A phenylalanine on a loop, with a tryptophan beside it, marks this site on a glyoxalase/fosfomycin resistance/dioxygenase domain-containing protein from Rhodobacterales. An 82-residue minibinder meets this target mainly through helices 1 and 4. Every structure and binding outcome here is computed from a model, not measured.

Target sequence: MNPTPYLTFQGNCAEALAFYADVFGGRIDMMSKASEMPPDALPGPLPEEKKDWIMHGGIVFDDGALFGSDDIMGGTPPMQGVSIHMDFDTAAEGAAAFERLAEGGEVQMPYQATFWSPGFGTLRDRFGINWMISTNEPLPEA

Starting binder: SLWKELSEKEREGIRKRFNKNSEYLRELFAKNGILSPEELERVREFLDRGEDPEEFLAEFLPPEVSASFLSSLRRMIERRRQ

Here is the predicted structure of the unmutated complex.
Amino acid sequence: MNPTPYLTFQGNCAEALAFYADVFGGRIDMMSKASEMPPDALPGPLPEEKKDWIMHGGIVFDDGALFGSDDIMGGTPPMQGVSIHMDFDTAAEGAAAFERLAEGGEVQMPYQATFWSPGFGTLRDRFGINWMISTNEPLPEA
Amino acid sequence: SLWKELSEKEREGIRKRFNKNSEYLRELFAKNGILSPEELERVREFLDRGEDPEEFLAEFLPPEVSASFLSSLRRMIERRRQ
Repeated sequence: MNPTPYLTFQGNCAEALAFYADVFGGRIDMMSKASEMPPDALPGPLPEEKKDWIMHGGIVFDDGALFGSDDIMGGTPPMQGVSIHMDFDTAAEGAAAFERLAEGGEVQMPYQATFWSPGFGTLRDRFGINWMISTNEPLPEA
Repeated sequence: SLWKELSEKEREGIRKRFNKNSEYLRELFAKNGILSPEELERVREFLDRGEDPEEFLAEFLPPEVSASFLSSLRRMIERRRQ
């Protein structure tokens, strides 16, 4: 049994989840718009600018998933003290994913080889999500 | 500790990679606030003396970086045992 992260966005959940599915090789499982909800399932009248916001969305991988929604009510603080760890089979695959996630975001530690790993890095992406990207590939013989 | 579970060959490989890349590591770690040059020199001393650096690294590396280090040691051990 694996925990499933539930991510909160501010109107760009659909874009973010589609992007993550593409970066990580998953697929969209579900996307439910606010405008598609019964009126009694909403906390009040739905503003026109939020009709396409996501009430619940998800992507799935071989042995994991990411869920999320747009914060209709507002007030959700930035993601802190949590990072999502994704491990790649090769350093090259990890570097490619890191580069895409980092676009428009903030690199905390660049994806680089160290004396214990051929690739590791951390970043906060343009959607406000913290990532740790690593590789399972062994270091070459010294 | 995981360091003590490594083979002599595995520990020597880590030491050689560290020393071969010392200038690169100094720049990478200092620029990104990972370890200071003084802290990195301490790591070199542990490695050159054949002493266990794990407790020092766990204390001074940022948590995410420390997790990467320990995970890599665990993978080395697991691969050898398979």

Each design makes replacements in the parent, the best binder so far. Replaced residues are always the binder's, and the residues they touch are the target's.

## Design 1

Q: In helix 4, Arg75 forms a salt bridge with target Asp87 and hydrogen bonds with Thr135 and Asn136, while Arg79 bonds to Asn136 and touches Pro138. What is expected of Arg75 to Leu with Arg79 to Tyr?

A: Binding is likely much impaired, and the parent stays. No reliable placement emerges, probably because neither neutral replacement can reproduce the arginines' polar network.

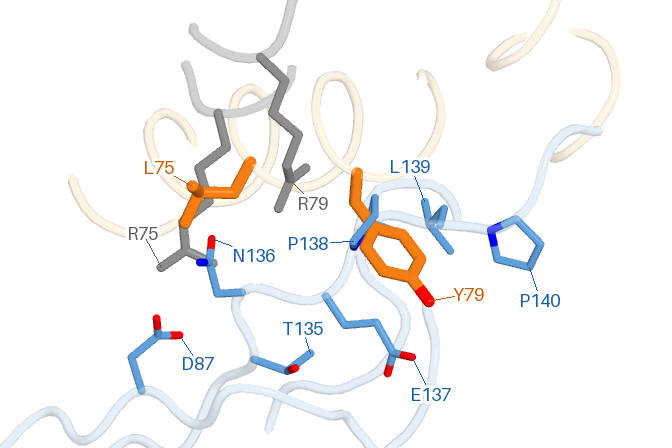
Arg75 to Leu and Arg79 to Tyr near Asp87, Asn136 and Pro138, with old side chains gray, new ones orange and target residues blue. Throughout, dashed lines are the polar contacts of just the one model drawn; some don't hold up in repeat predictions, and the text doesn't count them.

## Design 2

Q: Leu28 in helix 1 rests on target Gln112, and Glu64 in helix 4 on Met132. Could Leu28 to Ile with Glu64 to Met tighten the hold?

A: No, the predicted hold is looser. Met64 still meets Met132, but Ile28 has no lasting contact, and binder Tyr24 loses its bond to the Ala113 backbone while settling against Gln112. Isoleucine, branched nearer its backbone, may reach the target less easily.

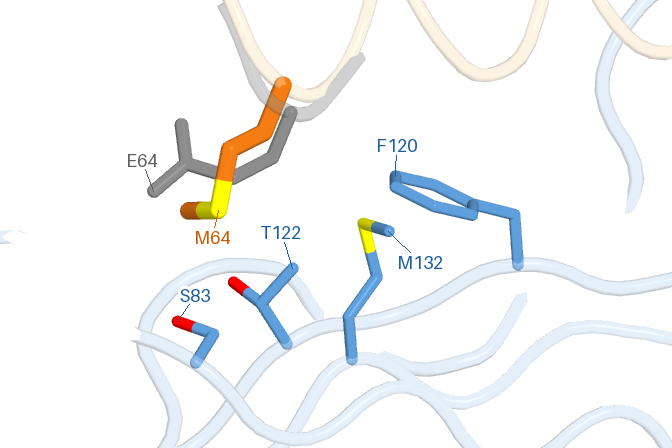
Glu64 to Met beside target Ser83, Thr122 and Met132.

## Design 3

Q: Phe18 in helix 1 touches target Phe115, and loop residue Ile34 touches Met109. Does Phe18 to Arg with Ile34 to Met make a better, worse or equivalent binder?

A: A far worse one, by prediction, with no dependable docking. Burying a charge against an aromatic ring may be costly, though Met34 could contribute.

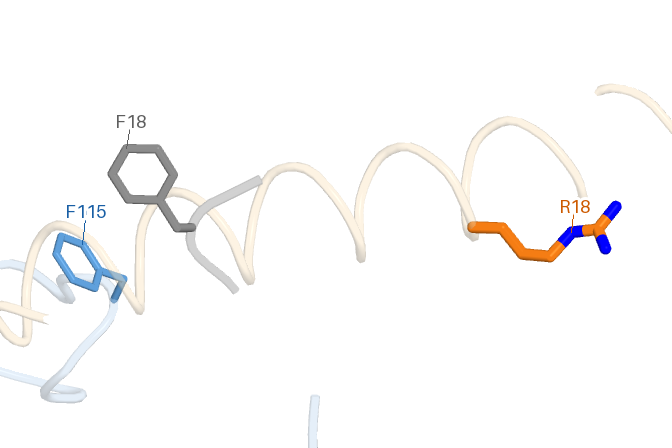
Phe18 to Arg beside target Phe115.

## Design 4

Q: In helix 1, Gly13 grazes target Ala142 and Leu25 lies against Phe115. Is Gly13 to Leu with Leu25 to Tyr a gain or a loss?

A: A predicted gain, and this becomes the parent. Leu13 reaches Leu139 and Glu141, while Tyr25 lies against Thr114 and Phe115 and hydrogen-bonds to their backbone. Binder Arg17 gains a bond to Thr114 and binder Glu64 one to Ser83, though Tyr24 loses its bond to Ala113. Added nonpolar surface and a well-placed hydroxyl may both help.

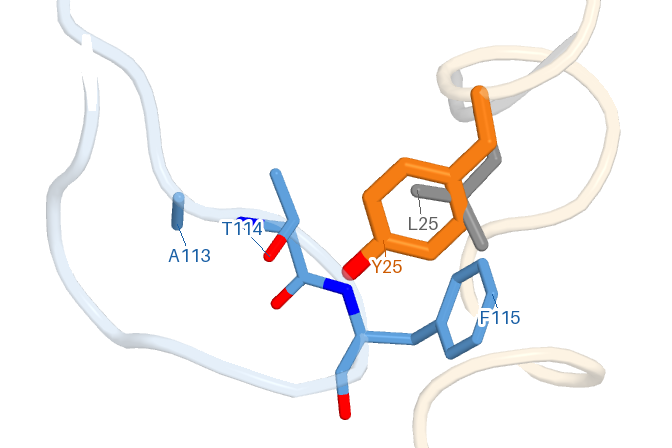
Leu25 to Tyr beside target Ala113, Thr114 and Phe115.

## Design 5

Q: In helix 4, Phe69 leans on target Trp116 and Arg75 pairs with Asp87. What is the impact of Phe69 to Trp with Arg75 to Lys?

A: Strongly negative, most likely, and the binder's position becomes uncertain. Lysine keeps the charge but lacks arginine's broad hydrogen-bonding head, and the larger ring may crowd Trp116.

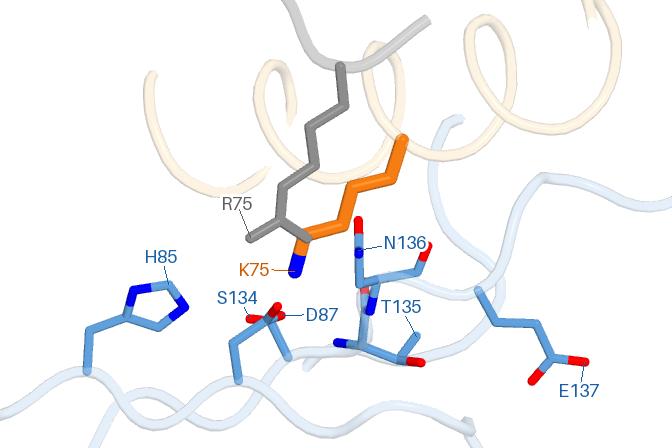
Arg75 to Lys near target Asp87, Thr135 and Asn136.

## Design 6

Q: Tyr25 bonds to the backbone of target Thr114 and Phe115, while Ala67 in helix 4 brushes Met132. Does Tyr25 to His with Ala67 to Lys impair binding?

A: Yes, predicted binding is severely impaired, leaving no trustworthy contacts. Histidine may be too short to reach that backbone, and lysine brings charge near a nonpolar side chain.

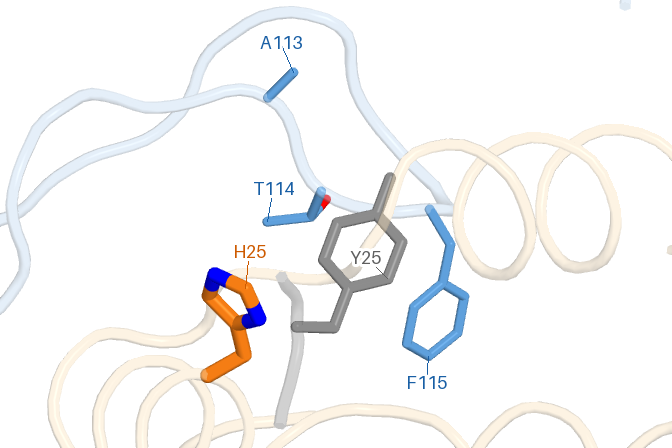
Tyr25 to His beside target Thr114 and Phe115.

## Design 7

Q: Glu64 bonds to target Ser83 and touches Thr122 and Met132, while Arg75 pairs with Asp87. What is expected of Glu64 to Leu with Arg75 to Leu?

A: Binding is likely far weaker than the parent's, and no clear arrangement appears. Leucine can supply neither the hydrogen bond nor the salt bridge, which plausibly explains the loss.

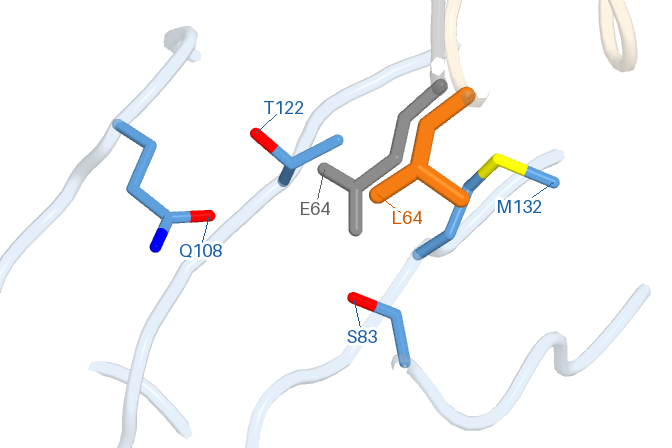
Glu64 to Leu near target Ser83, Thr122 and Met132.

## Design 8

Q: In helix 1, Ile14 and Arg17 touch target Phe115, and Arg17 also bonds to Thr114 and meets Leu139 and Pro140. Could Ile14 to Leu with Arg17 to Tyr give a tighter hold?

A: No, a much looser one is predicted, without a settled placement. A rigid tyrosine may fit poorly between the target's loops, and leucine's different branching could also matter.

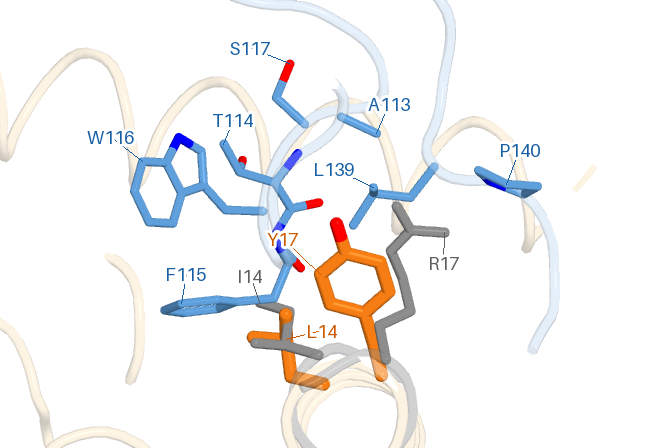
Arg17 to Tyr and Ile14 to Leu near target Thr114, Phe115 and Leu139.

## Design 9

Q: Tyr25 bonds to the target backbone at Thr114 and Phe115, and Phe69 contacts Trp116. Is the binder better, worse or equivalent with Tyr25 to Phe and Phe69 to Ala?

A: Far worse in the model, and it shifts position. Phe25 touches Phe115 and Trp116 without hydrogen bonds, and Ala69 still meets Trp116. Binder Pro53 and Leu57 move onto Phe115, while binder Leu13, Leu28 and Phe29 each lose contact surface. The missing hydroxyl and the missing ring may both let the binder slide.

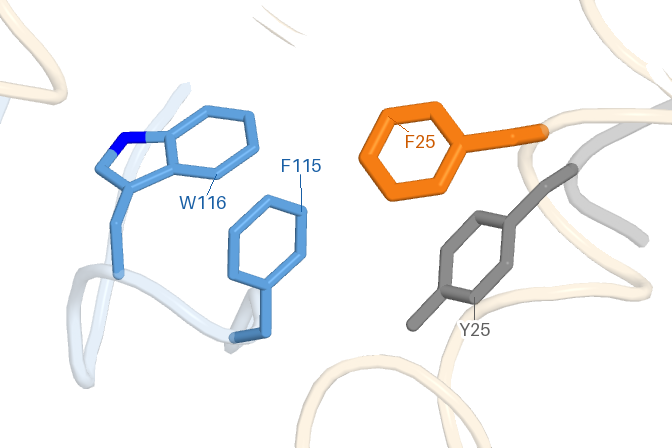
Tyr25 to Phe beside target Phe115 and Trp116.

## Design 10

Q: Phe29 in helix 1 covers target Thr114, Phe115 and Trp116, and Glu64 bonds to Ser83. Would Phe29 to Pro with Glu64 to Asp be a gain or a loss?

A: Seemingly a large loss, with no convincing complex predicted. Proline removes the aromatic ring and probably distorts the helix, while aspartate may fall short of Ser83.

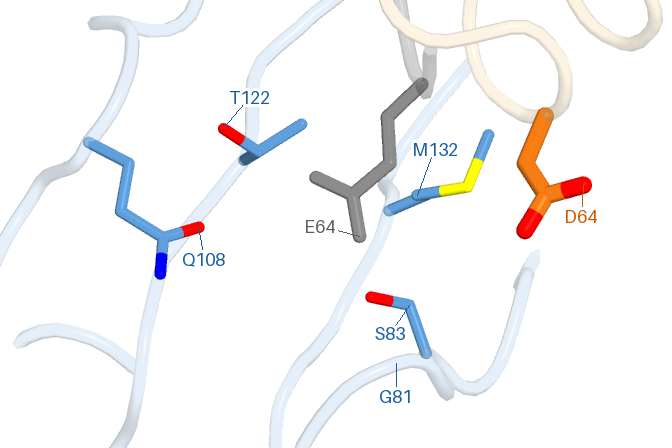
Glu64 to Asp near target Ser83, Thr122 and Met132.

## Design 11

Q: Phe29 spans the target's aromatic loop, and Arg75 pairs with Asp87. How does Phe29 to Leu with Arg75 to Glu affect binding?

A: Very negatively, most likely, and the model cannot place the binder reliably. Glutamate would be expected to repel Asp87, and leucine offers the loop less surface.

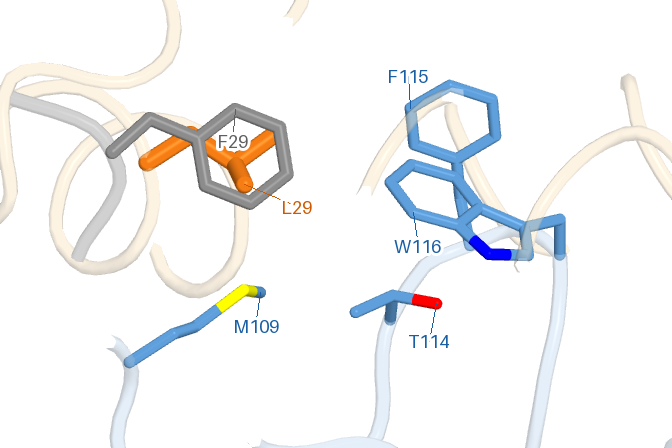
Phe29 to Leu beside target Thr114, Phe115 and Trp116.

## Design 12

Q: Arg17 bonds to the target's Thr114 backbone and touches Phe115, Leu139 and Pro140, while Leu28 meets Gln112. Does Arg17 to Ser with Leu28 to Phe impair binding?

A: No, predicted binding improves, making this the parent. Ser17 sits against Phe115 and bonds to its backbone, and Phe28 spreads over Met109, Pro110 and Gln112. A small hydrogen-bonding group and a broader ring both seem to suit this surface, though their shares cannot be separated.

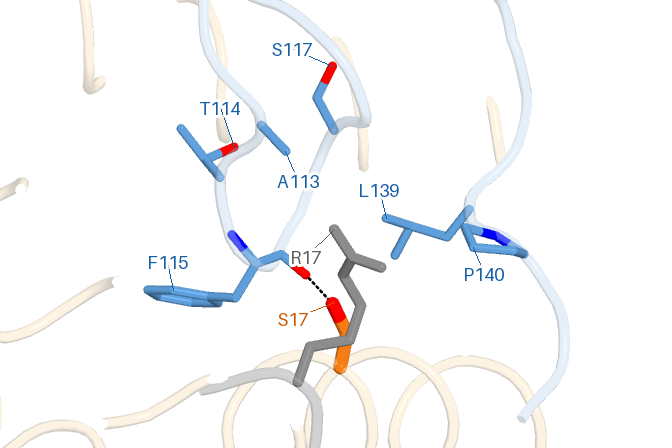
Arg17 to Ser near target Thr114, Phe115 and Leu139.

## Design 13

Q: Leu13 lies on target Leu139 and Glu141, while Ser68 in helix 4 bonds to Trp116 and touches Phe120. What is expected of Leu13 to Tyr with Ser68 to Val?

A: Binding is likely greatly impaired, with the new contacts unresolved. Valine lacks serine's hydrogen-bonding hydroxyl, and tyrosine may be too bulky beside the target's tail.

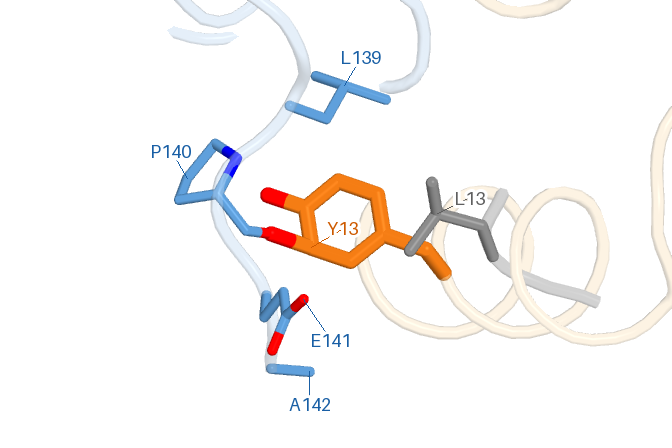
Leu13 to Tyr beside target Leu139 and Glu141.

## Design 14

Q: Leu40 in helix 2 just reaches target Phe115, while Arg79 bonds to the Asn136 backbone and rests on Pro138. Could Leu40 to Met with Arg79 to Tyr strengthen the hold?

A: No, the computed hold is far looser and its geometry uncertain. Tyr79 also features in design 1, which suggests that the arginine's bond matters, though neither design isolates it.

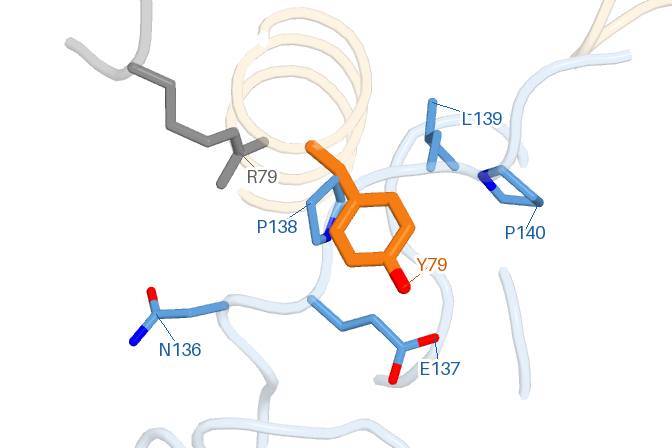
Arg79 to Tyr near target Asn136 and Pro138.

## Design 15

Q: Lys9 in helix 1 skims target Glu141, and Phe29 covers Thr114, Phe115 and Trp116. Does Lys9 to Arg with Phe29 to Leu leave the binder better, worse or equivalent?

A: Worse, by prediction. Arg9 forms a salt bridge with Glu141, but Leu29 keeps only Phe115, and binder Leu13 and Val65 let go of Glu141 and Met109, respectively. The lost packing probably outweighs the new charge pair. The milder decline here hints that Glu75 adds to the damage in design 11.

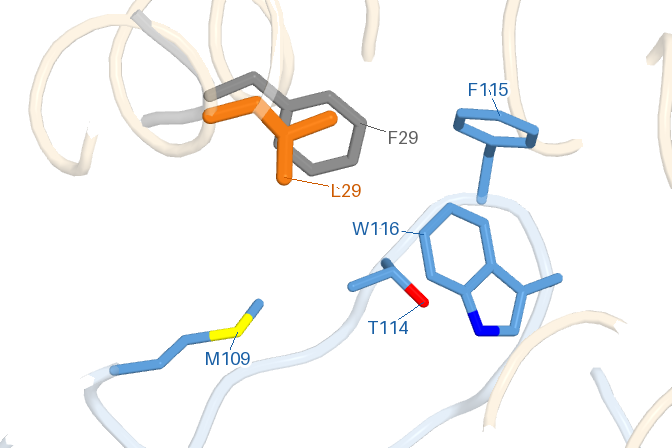
Phe29 to Leu near target Met109, Thr114, Phe115 and Trp116.

## Design 16

Q: Phe18 touches target Phe115, while Ser71 in helix 4 has no consistent partner. Is Phe18 to Leu with Ser71 to Met a gain or a loss?

A: A predicted gain, and both replacements are kept. Leu18 maintains the Phe115 contact and Met71 reaches His85, although binder Leu13 parts from Glu141. Methionine's length plausibly extends the interface onto a target strand, while leucine preserves nonpolar packing.

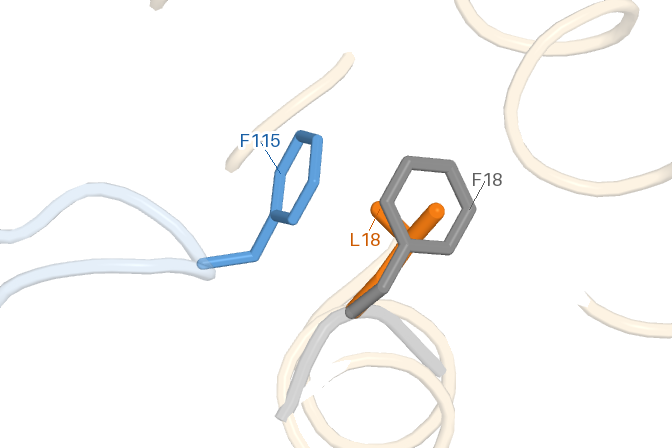
Phe18 to Leu beside target Phe115.

## What the target wants

Design 16 is the best overall, predicted to bind far better than the start through a confidently modelled interface. It carries Gly13 to Leu, Arg17 to Ser, Phe18 to Leu, Leu25 to Tyr, Leu28 to Phe and Ser71 to Met.

Final binder: SLWKELSEKERELIRKSLNKNSEYYREFFAKNGILSPEELERVREFLDRGEDPEEFLAEFLPPEVSASFLMSLRRMIERRRQ

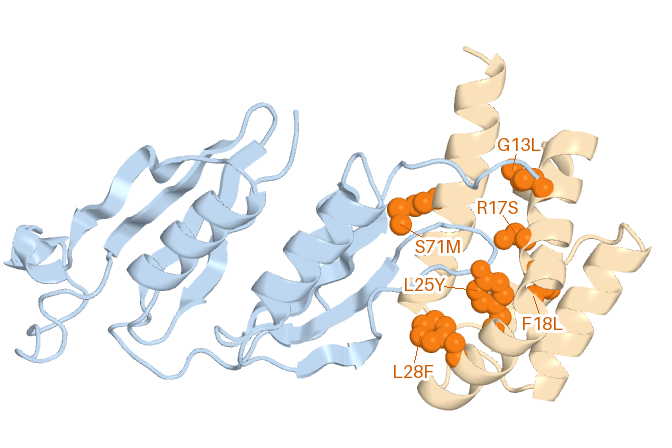
The final complex, with the target pale blue, the binder pale orange and side chains that differ from the start as orange spheres.

The predictions favor a nonpolar cradle for target Phe115 and Trp116, built from binder Ile14, Leu18, Leu61 and Val65, with phenylalanines at 29 and 69. Hydroxyls add precision: binder Ser17 and Tyr25 bond to that loop's backbone, and Ser68 to Trp116. Around the rim, they favor nonpolar side chains with enough reach, namely Leu13 on target Leu139, Phe28 on Met109 and Pro110, and Met71 on His85.

They also favor keeping helix 4's polar anchors: Glu64 for target Ser83, Arg75 for Asp87 and Thr135, and Arg79 for Asn136. Because replacements come in pairs, individual blame remains an inference, but the predictions argue against removing these anchors or the hydroxyls at 25 and 68, shrinking 29 or 69, putting charge at 18 or proline in helix 1, and placing bulky rings at 13 or 17.